Mutating a minibinder against an actinomycete FAD-binding domain-containing protein

Target sequence: MITGLDVRYPAGDHPLAGRRVPDATLKTAHGATRVHELLHAARPVLLNLSGNTEVTAAGWTDRVDVVEARSEHDYWPVPVVGEVDAPAALLIRPDGHVAWVADADVPPDVPALRTALSTWFGPAKTVTP

Starting binder, 63 residues: SLAAMRYFLKNNMNRKLSPEDDIEFADRKMKRYLAKAKSDEEREVIRREFAEHREALMRRAAQ

Computed backbone of the complex, before any changes:
Amino acid sequence: MITGLDVRYPAGDHPLAGRRVPDATLKTAHGATRVHELLHAARPVLLNLSGNTEVTAAGWTDRVDVVEARSEHDYWPVPVVGEVDAPAALLIRPDGHVAWVADADVPPDVPALRTALSTWFGPAKTVTP
Amino acid sequence: SLAAMRYFLKNNMNRKLSPEDDIEFADRKMKRYLAKAKSDEEREVIRREFAEHREALMRRAAQ
């Protein structure tokens, strides 16, 4: 039997990239929640854990839920790998797999975020006058 | 490094979640940076910059 808990898809070199997102505990402006709760609507989630204003889904807000939160814990468990630092941001597919991730306390790869958004969810919408 | 710490501090001011939780999060980060510091001089910088950050968060919360 193959355990699906450790399945990894290509999405970069980060330990979380391409994996099912851990069900970490989060704090939001409305109280505590868990990552799994954000996925109930079966929509992609851009989870911003750092407050970095460059982490945005402008042009995709009709299709992607942007969630502002903090990680309750400094480390997230990842099967096989062990504990990794909680990320600064994640783009999570509706099936729970991490499509893009930013490390804590360093500038995120914003071009890669835009590429992941367009690859998985189609072209950006533009503002029409 | 101090550059990473300053990047964290900048971004942590962009978000208003819960005043108590914002401060607790910053305190946790300070402890991690202190544990990695290489000198007493570096620790003094870390403590000073996080204290300034804490004061800014408290001023924002009072608005």

The site comprised target residues Lys27 to Ala29, Asn48 to Thr53, Glu68 to Tyr75, Asp85, and Ala104 to Pro107, mostly in loops. The binder met it with its first two helices and the loop between them. Structures and binding outcomes alike were computed, and nothing was measured. Each candidate was made by mutating the incumbent, the best binder so far, and was compared with it.

1. Lys29→Arg, Arg32→Leu and Tyr33→His altered the second helix. Lys29 and Tyr33 had bonded to target Asp105, while Arg32 had engaged target Asp74, Tyr75 and Asp85. For this candidate, the predicted strength of binding shrank sharply. No reliable placement emerged. Leucine could not replace arginine's salt bridge to target Asp85, a plausible cost, though the mutations were not separated.

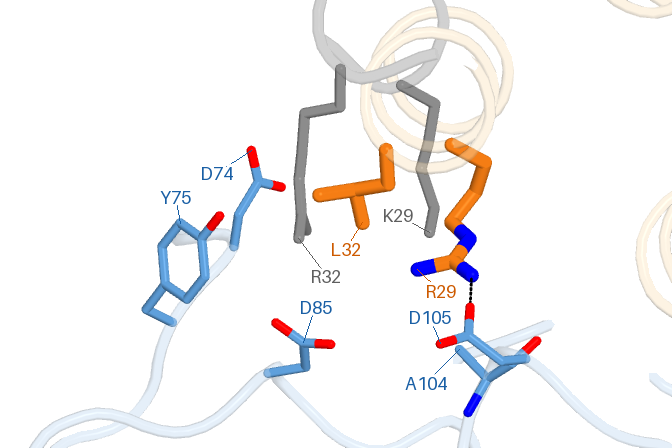
Arg32→Leu and Lys29→Arg, with old side chains gray, new ones orange, and target residues including Asp74, Tyr75, Asp85 and Asp105 blue. Here and below, any dashes link polar atoms that lie close in one sampled model; the text counts only contacts that most of the models share.

2. Asn14→His and Asp21→Asn replaced a hydrogen-bond partner of the target's Gly51 backbone and a salt-bridge partner of its Lys27 and Arg70. The pair left the binder's predicted hold far looser, and the complex could not be modelled with confidence. Histidine's bulky ring or the lost charge might have been responsible.

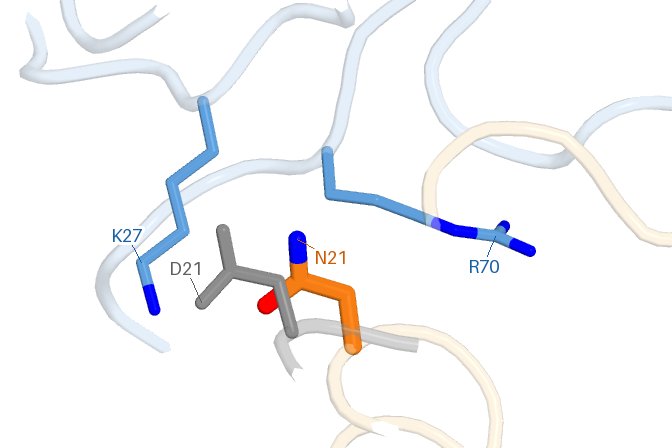
Asp21→Asn beside target Lys27 and Arg70.

3. Ala4→Arg and Lys16→Met changed residues that had only grazed target Asp105 and Ala29, respectively. They yielded a binder predicted to be tighter, which became the incumbent. Arg4 hydrogen-bonded to the target's Ala104 backbone and leaned on its Val106, while Met16 settled against target Leu49 to Gly51 and Glu68 to Arg70. Both long side chains put a nearly idle position to work, so either could have supplied the gain.

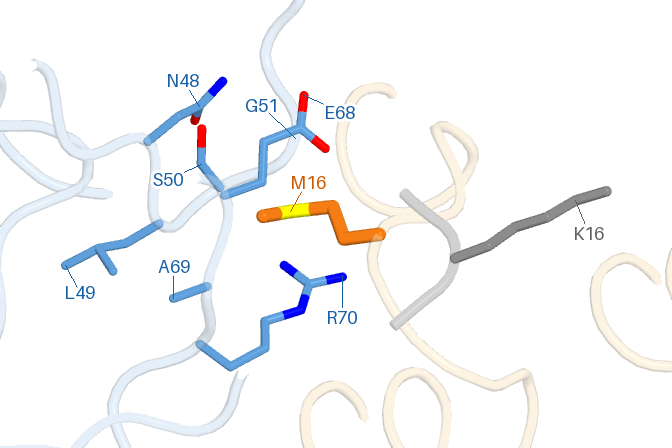
Lys16→Met among target Asn48 to Gly51 and Glu68 to Arg70.

4. Asn14→Ser, Asp21→Leu and Ala51→Gly followed. Asn14 had bonded to target Gly51, Asp21 had paired with target Lys27, and Ala51 lay outside the interface. With these in place, the target was predicted to be engaged about as well as by the incumbent, which stayed. Leu21 rested against target Lys27, and binder residues 13 to 15 formed backbone hydrogen bonds with target Ser50 and Gly51, perhaps offsetting the lost salt bridge.

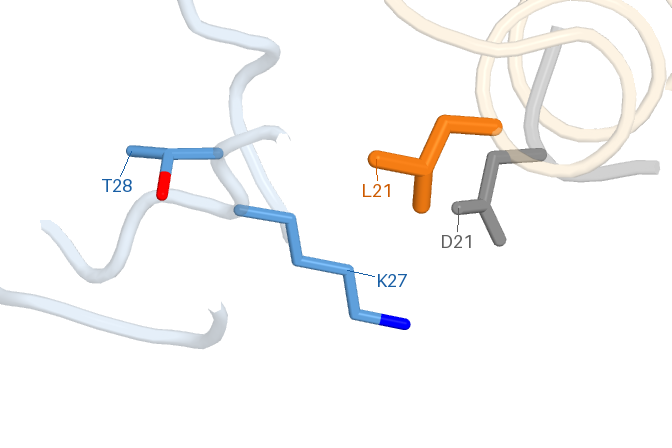
Asp21→Leu beside target Lys27 and Thr28.

5. Arg4→Ala, Asp22→Glu and Asp40→Pro came together. Arg4 had touched target Ala104 and Val106, Asp22 had paired with target Arg70, and Asp40 had no lasting partner. Computed binding strength fell. Glu22 kept the salt bridge and Pro40 stayed clear of the target, but Ala4 merely brushed target Asp105, making arginine's lost reach the likeliest cause.

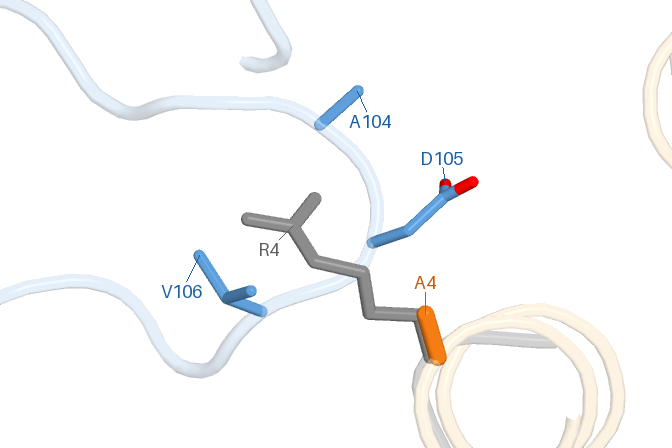
Arg4→Ala beside target Ala104, Asp105 and Val106.

6. Asn11→Gly removed a side chain lying against target Asn52, and Arg28→Met replaced one bonded to the target's Ser71 and Glu72 backbone and its Asp74 carboxylate. They left the modelled hold looser than the incumbent's. Gly11 made no stable contact, and Met28 lay along target Glu72 to Asp74 without polar bonds. Nonpolar contact was probably a poor substitute on this acidic loop, although glycine might also have weakened the first helix.

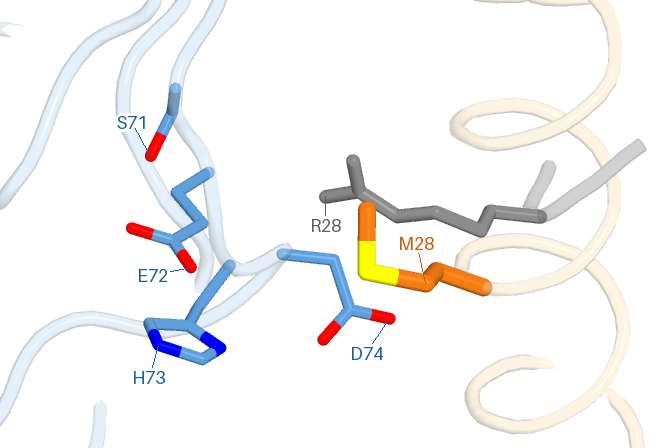
Arg28→Met along target Ser71 to Asp74.

7. Tyr7→Asn, Asn14→Gly and Phe25→Tyr were combined. Tyr7 had hydrogen-bonded to target Asn52 and covered target Asp105 to Pro107; Asn14 and Phe25 had met target Gly51 and Arg70, respectively. The result was a binder predicted to be far looser. Asn7 bonded to the target's Asp105 backbone but missed its Val106, Gly14 scarcely reached the target, and Tyr25 preserved the ring's contact. Thinner packing along the first helix was a likely reason.

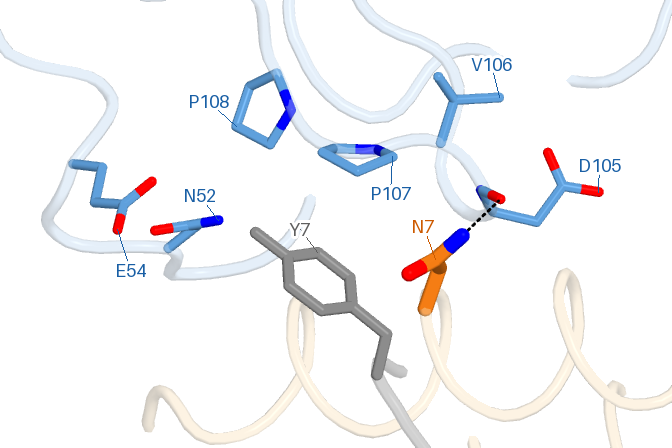
Tyr7→Asn near target Asn52 and Asp105 to Pro108.

8. Tyr7→Leu, Asn14→Ser and Met30→Leu replaced the ring touching target Asn52 and Asp105 to Pro107, the amide bonded to target Gly51, and a residue off the interface. With these in place, predicted engagement was better, and all three were carried forward. Leu7 covered target Asp105 to Pro107 without tyrosine's hydrogen bond, Ser14 made only glancing contact, and Leu30 remained uninvolved. Leucine may have suited the nonpolar valine and proline, though its contribution was not isolated.

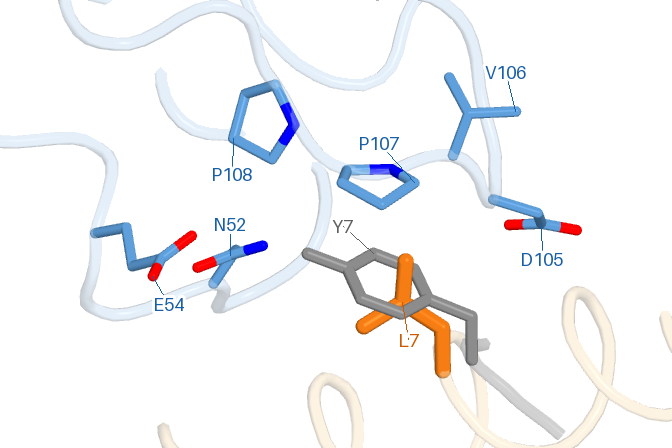
Tyr7→Leu near target Asn52 and Asp105 to Pro108.

9. Leu7→Asn, Glu24→Asp and Arg28→Lys altered contacts with the target's Asp105 to Pro107, its Lys27, and its Ser71, Glu72 and Asp74, respectively. Predicted binding strength dropped steeply. Asn7 gained hydrogen bonds to the backbone but left target Pro107, Asp24 no longer reached target Lys27, and Lys28 retained only a bond to target Glu72. Conserving charge apparently did not conserve salt bridges when the side chains were shorter.

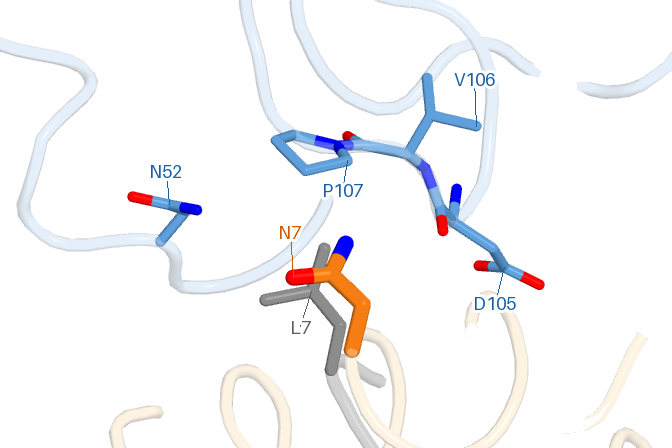
Leu7→Asn near target Asn52 and Asp105 to Pro107.

10. Arg4→His, Leu7→Ala and Ser14→Glu all fell in the first helix. Arg4 and Leu7 had together held target Ala104 to Pro107, while Ser14 had skimmed target Gly51 and Thr53. The mutations left the expected hold much looser. Without a trustworthy model of the complex, reduced reach at positions 4 and 7 remained a conjecture.

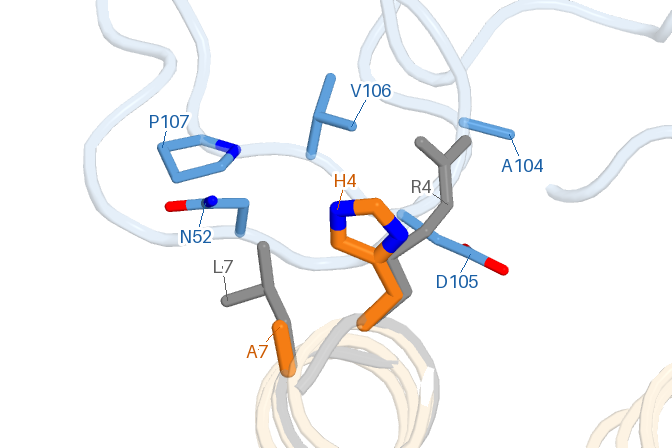
Arg4→His and Leu7→Ala, laid onto the incumbent's pose, near target Asn52 and Ala104 to Pro107.

11. Arg4→Ala, Ser14→Asn and Asp22→Glu came next. Arg4 had engaged target Ala104 and Asp105, Ser14 had lightly touched target Gly51 and Thr53, and Asp22 had grazed target Arg70. They yielded a far looser binder in the prediction. Asn14 bonded to target Gly51 and Glu22 formed a salt bridge with target Arg70, but Ala4 could not bond to target Ala104. That loss, with reduced packing by binder Asn11 and Arg15, may have outweighed the gains.

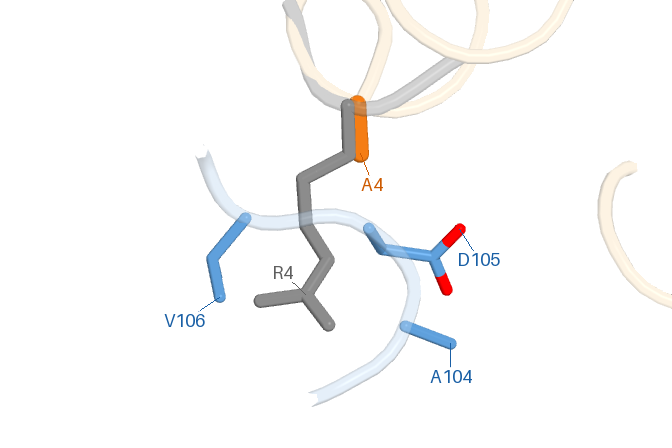
Arg4→Ala facing target Ala104 to Val106.

12. Leu7→Phe and Phe8→Tyr enlarged neighbours, the first lying across target Asp105 to Pro107 and the second just reaching that aspartate. With both in place, modelled engagement was far worse. Phe7 met the same residues as leucine and Tyr8 rested on target Asp105, while binder Asn11 lost target Ser50 and Asn52. The contacts did not explain so large a decline.

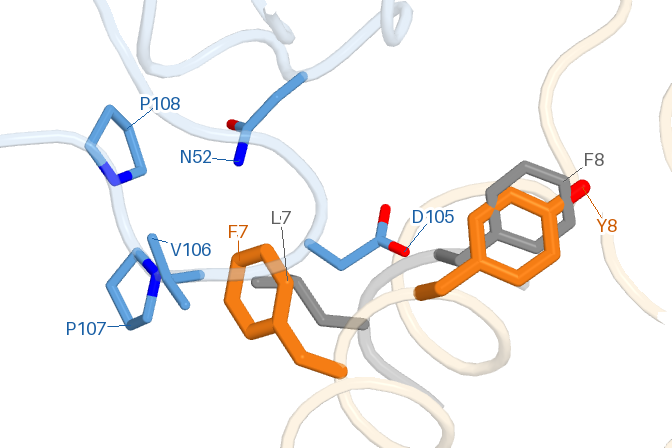
Leu7→Phe and Phe8→Tyr near target Asn52 and Asp105 to Pro108.

13. Arg15→Gly, Asp21→Ile and Ala51→Gly were introduced together. Arg15 had lain against target Gly51 and Thr53 and formed a salt bridge with target Glu68; Asp21 had paired with target Lys27, and Ala51 had no partner. Predicted binding strength grew, and this candidate became the incumbent. Neither glycine held the target, but Ile21 leaned on target Arg70, Ser14 bonded to target Gly51, and Met16 met target Gly51 and Thr53. Gly15 may have let the loop settle so that its neighbours took over.

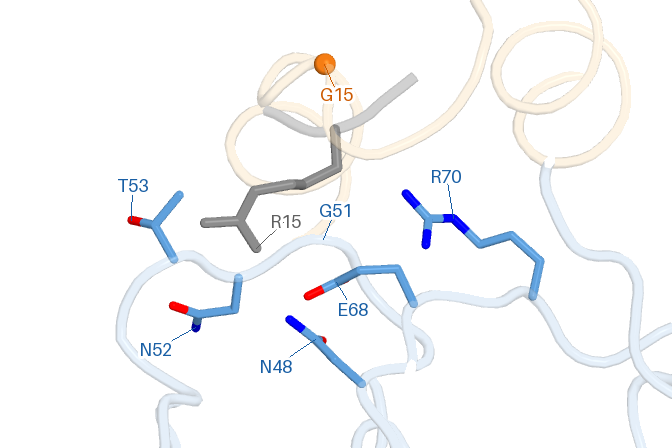
Arg15→Gly near target Gly51, Thr53, Glu68 and Arg70.

14. Leu7→Glu, Ser14→Gln and Asp22→Asn changed the partners of target Asp105 to Pro107, Gly51 and Arg70, respectively. They left the predicted hold about as it was and were not kept. Glu7 preserved leucine's contacts, Gln14 bonded to the target's Thr53 backbone, and Asn22 hydrogen-bonded to its Arg70, although binder Met16 lost its packing. Glutamate's methylene groups may have stood in for leucine.

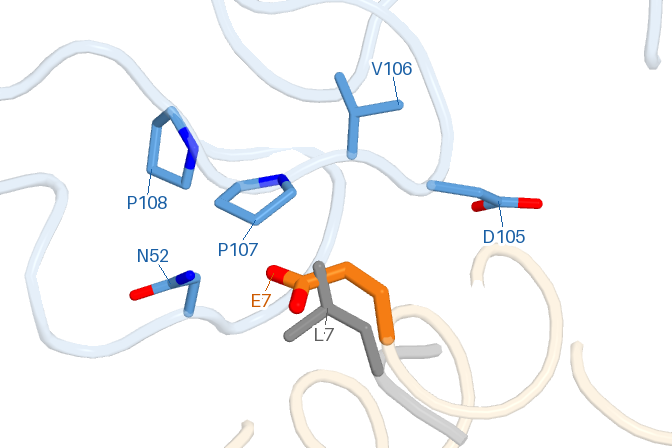
Leu7→Glu near target Asn52 and Asp105 to Pro108.

15. Arg4→Pro replaced the partner of target Ala104 and Asp105, and Leu17→Phe enlarged a residue nestled among target Thr28, Ala29 and Glu68 to Arg70. They produced a binder computed to be much looser. Pro4 touched target Asp105 without arginine's hydrogen bond, Phe17 missed target Ala29, and binder Ile21 parted from target Arg70. The missing bond, an ill-fitting ring, or both could have been responsible.

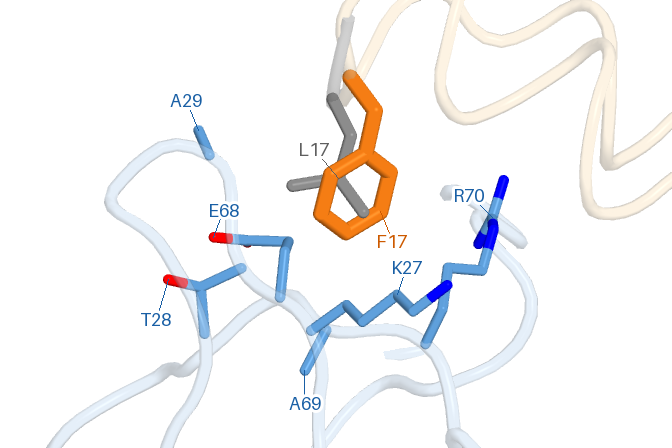
Leu17→Phe between target Lys27 to Ala29 and Glu68 to Arg70.

16. Arg4→Ala, Leu7→Tyr and Met16→Arg altered the pair holding target Ala104 to Pro107 and the residue covering target Gly51, Thr53 and Glu68. With these in place, the target was predicted to be engaged less well. Tyr7 bonded to target Asn52 and Arg16 paired with target Glu68, but Ala4 made little contact, and positions 14 and 16 both lost target Gly51. The new polar bonds apparently failed to repay those losses.

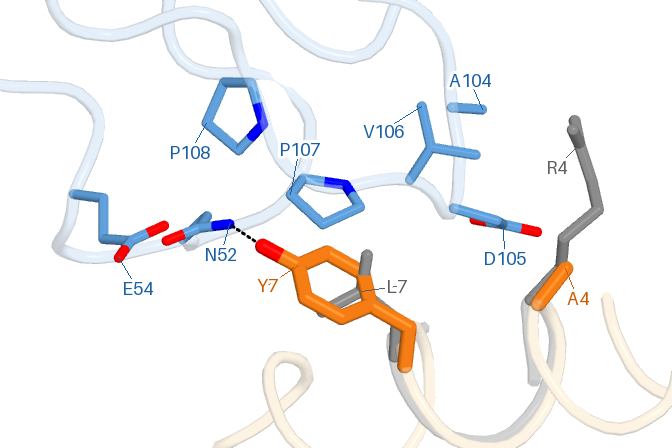
Leu7→Tyr and Arg4→Ala near target Asn52 and Ala104 to Pro108.

17. Asn12→Met, Leu17→Asp and Asp22→Gln all bordered target Arg70. Asn12 had brushed it and target Ser50, Leu17 had sat between it and target Thr28 and Ala29, and Asp22 had formed a salt bridge with it. Expected binding strength shrank greatly, and no dependable arrangement was found. Placing a charge in leucine's enclosed position was a plausible but unproven cause.

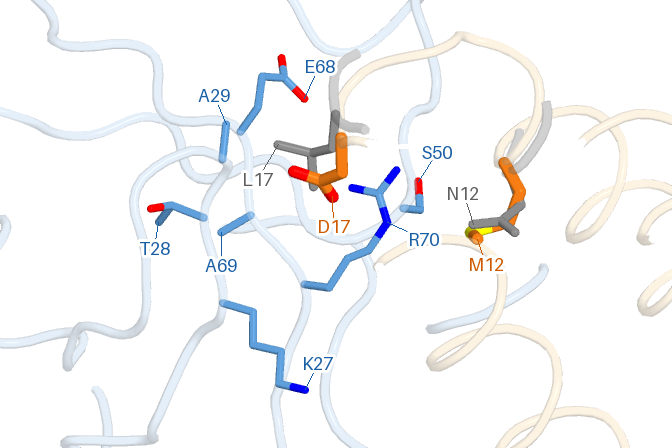
Leu17→Asp and Asn12→Met, laid onto the incumbent's pose, near target Thr28, Ala29, Ser50 and Arg70.

18. Leu7→Pro, Asn11→Tyr and Arg32→Lys changed contacts with the target's Asp105 to Pro107, its Asn52, and its Asp74, Tyr75 and Asp85, respectively. They left the predicted hold far looser. The binder shifted: Pro7 lost steady contact, Tyr11 met target Pro107 and Pro108, and Lys32 kept both aspartates but lost target Tyr75. Proline may have distorted the first helix, though the other mutations could have contributed.

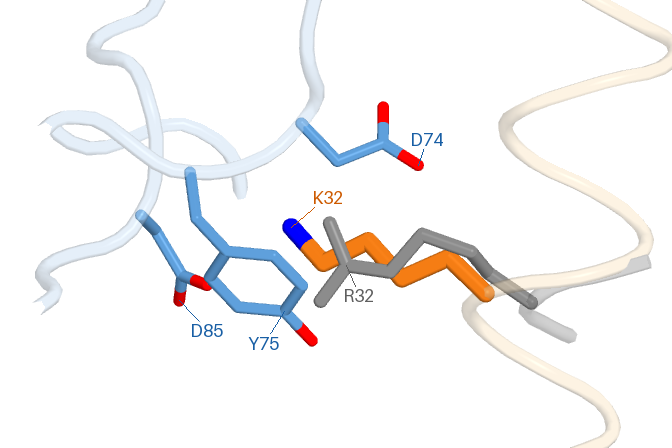
Arg32→Lys beside target Asp74, Tyr75 and Asp85.

Candidate 13 was the best overall, with a confidently modelled interface and predicted binding far better than at the start. It carried Ala4→Arg, Tyr7→Leu, Asn14→Ser, Arg15→Gly, Lys16→Met, Asp21→Ile, Met30→Leu and Ala51→Gly.

Final binder: SLARMRLFLKNNMSGMLSPEIDIEFADRKLKRYLAKAKSDEEREVIRREFGEHREALMRRAAQ

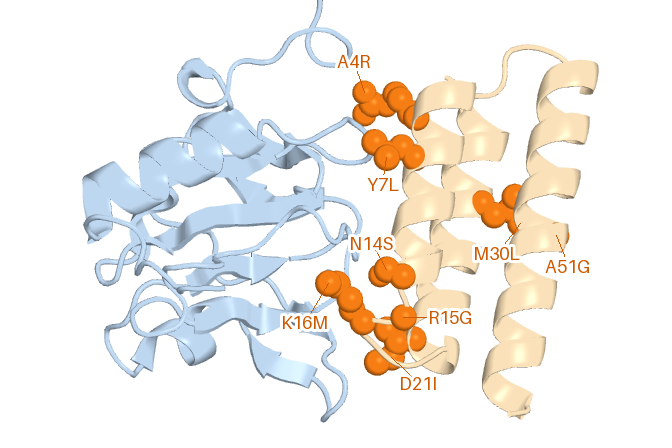
The final complex, with the target pale blue, the binder pale orange, and side chains differing from the start as orange spheres.

Because mutations always came in groups, the preferences of single positions remained inferences. In the first helix, the predictions favored arginine at 4, reaching the target's Ala104 backbone, and a medium-sized side chain at 7 across its Asp105 to Pro107, with leucine retained and glutamate tolerated. Small polar Asn11 and Ser14 met target Asn52 and Gly51. In and just beyond the loop, they favored glycine at 15 with nonpolar Met16, Leu17 and Ile21, the last two joining Asp22 and Phe25 around target Arg70.

In the second helix, the predictions favored complementary charges with enough reach: Glu24 for target Lys27, Arg28 and Arg32 for target Asp74 and Asp85, and Lys29, aided by Tyr33, for target Asp105. The changes to avoid, each seen only in candidates predicted to bind worse, were replacing arginine at 4, 28 or 32, shortening Glu24, placing asparagine, alanine, phenylalanine or proline at 7, and placing phenylalanine or aspartate at 17.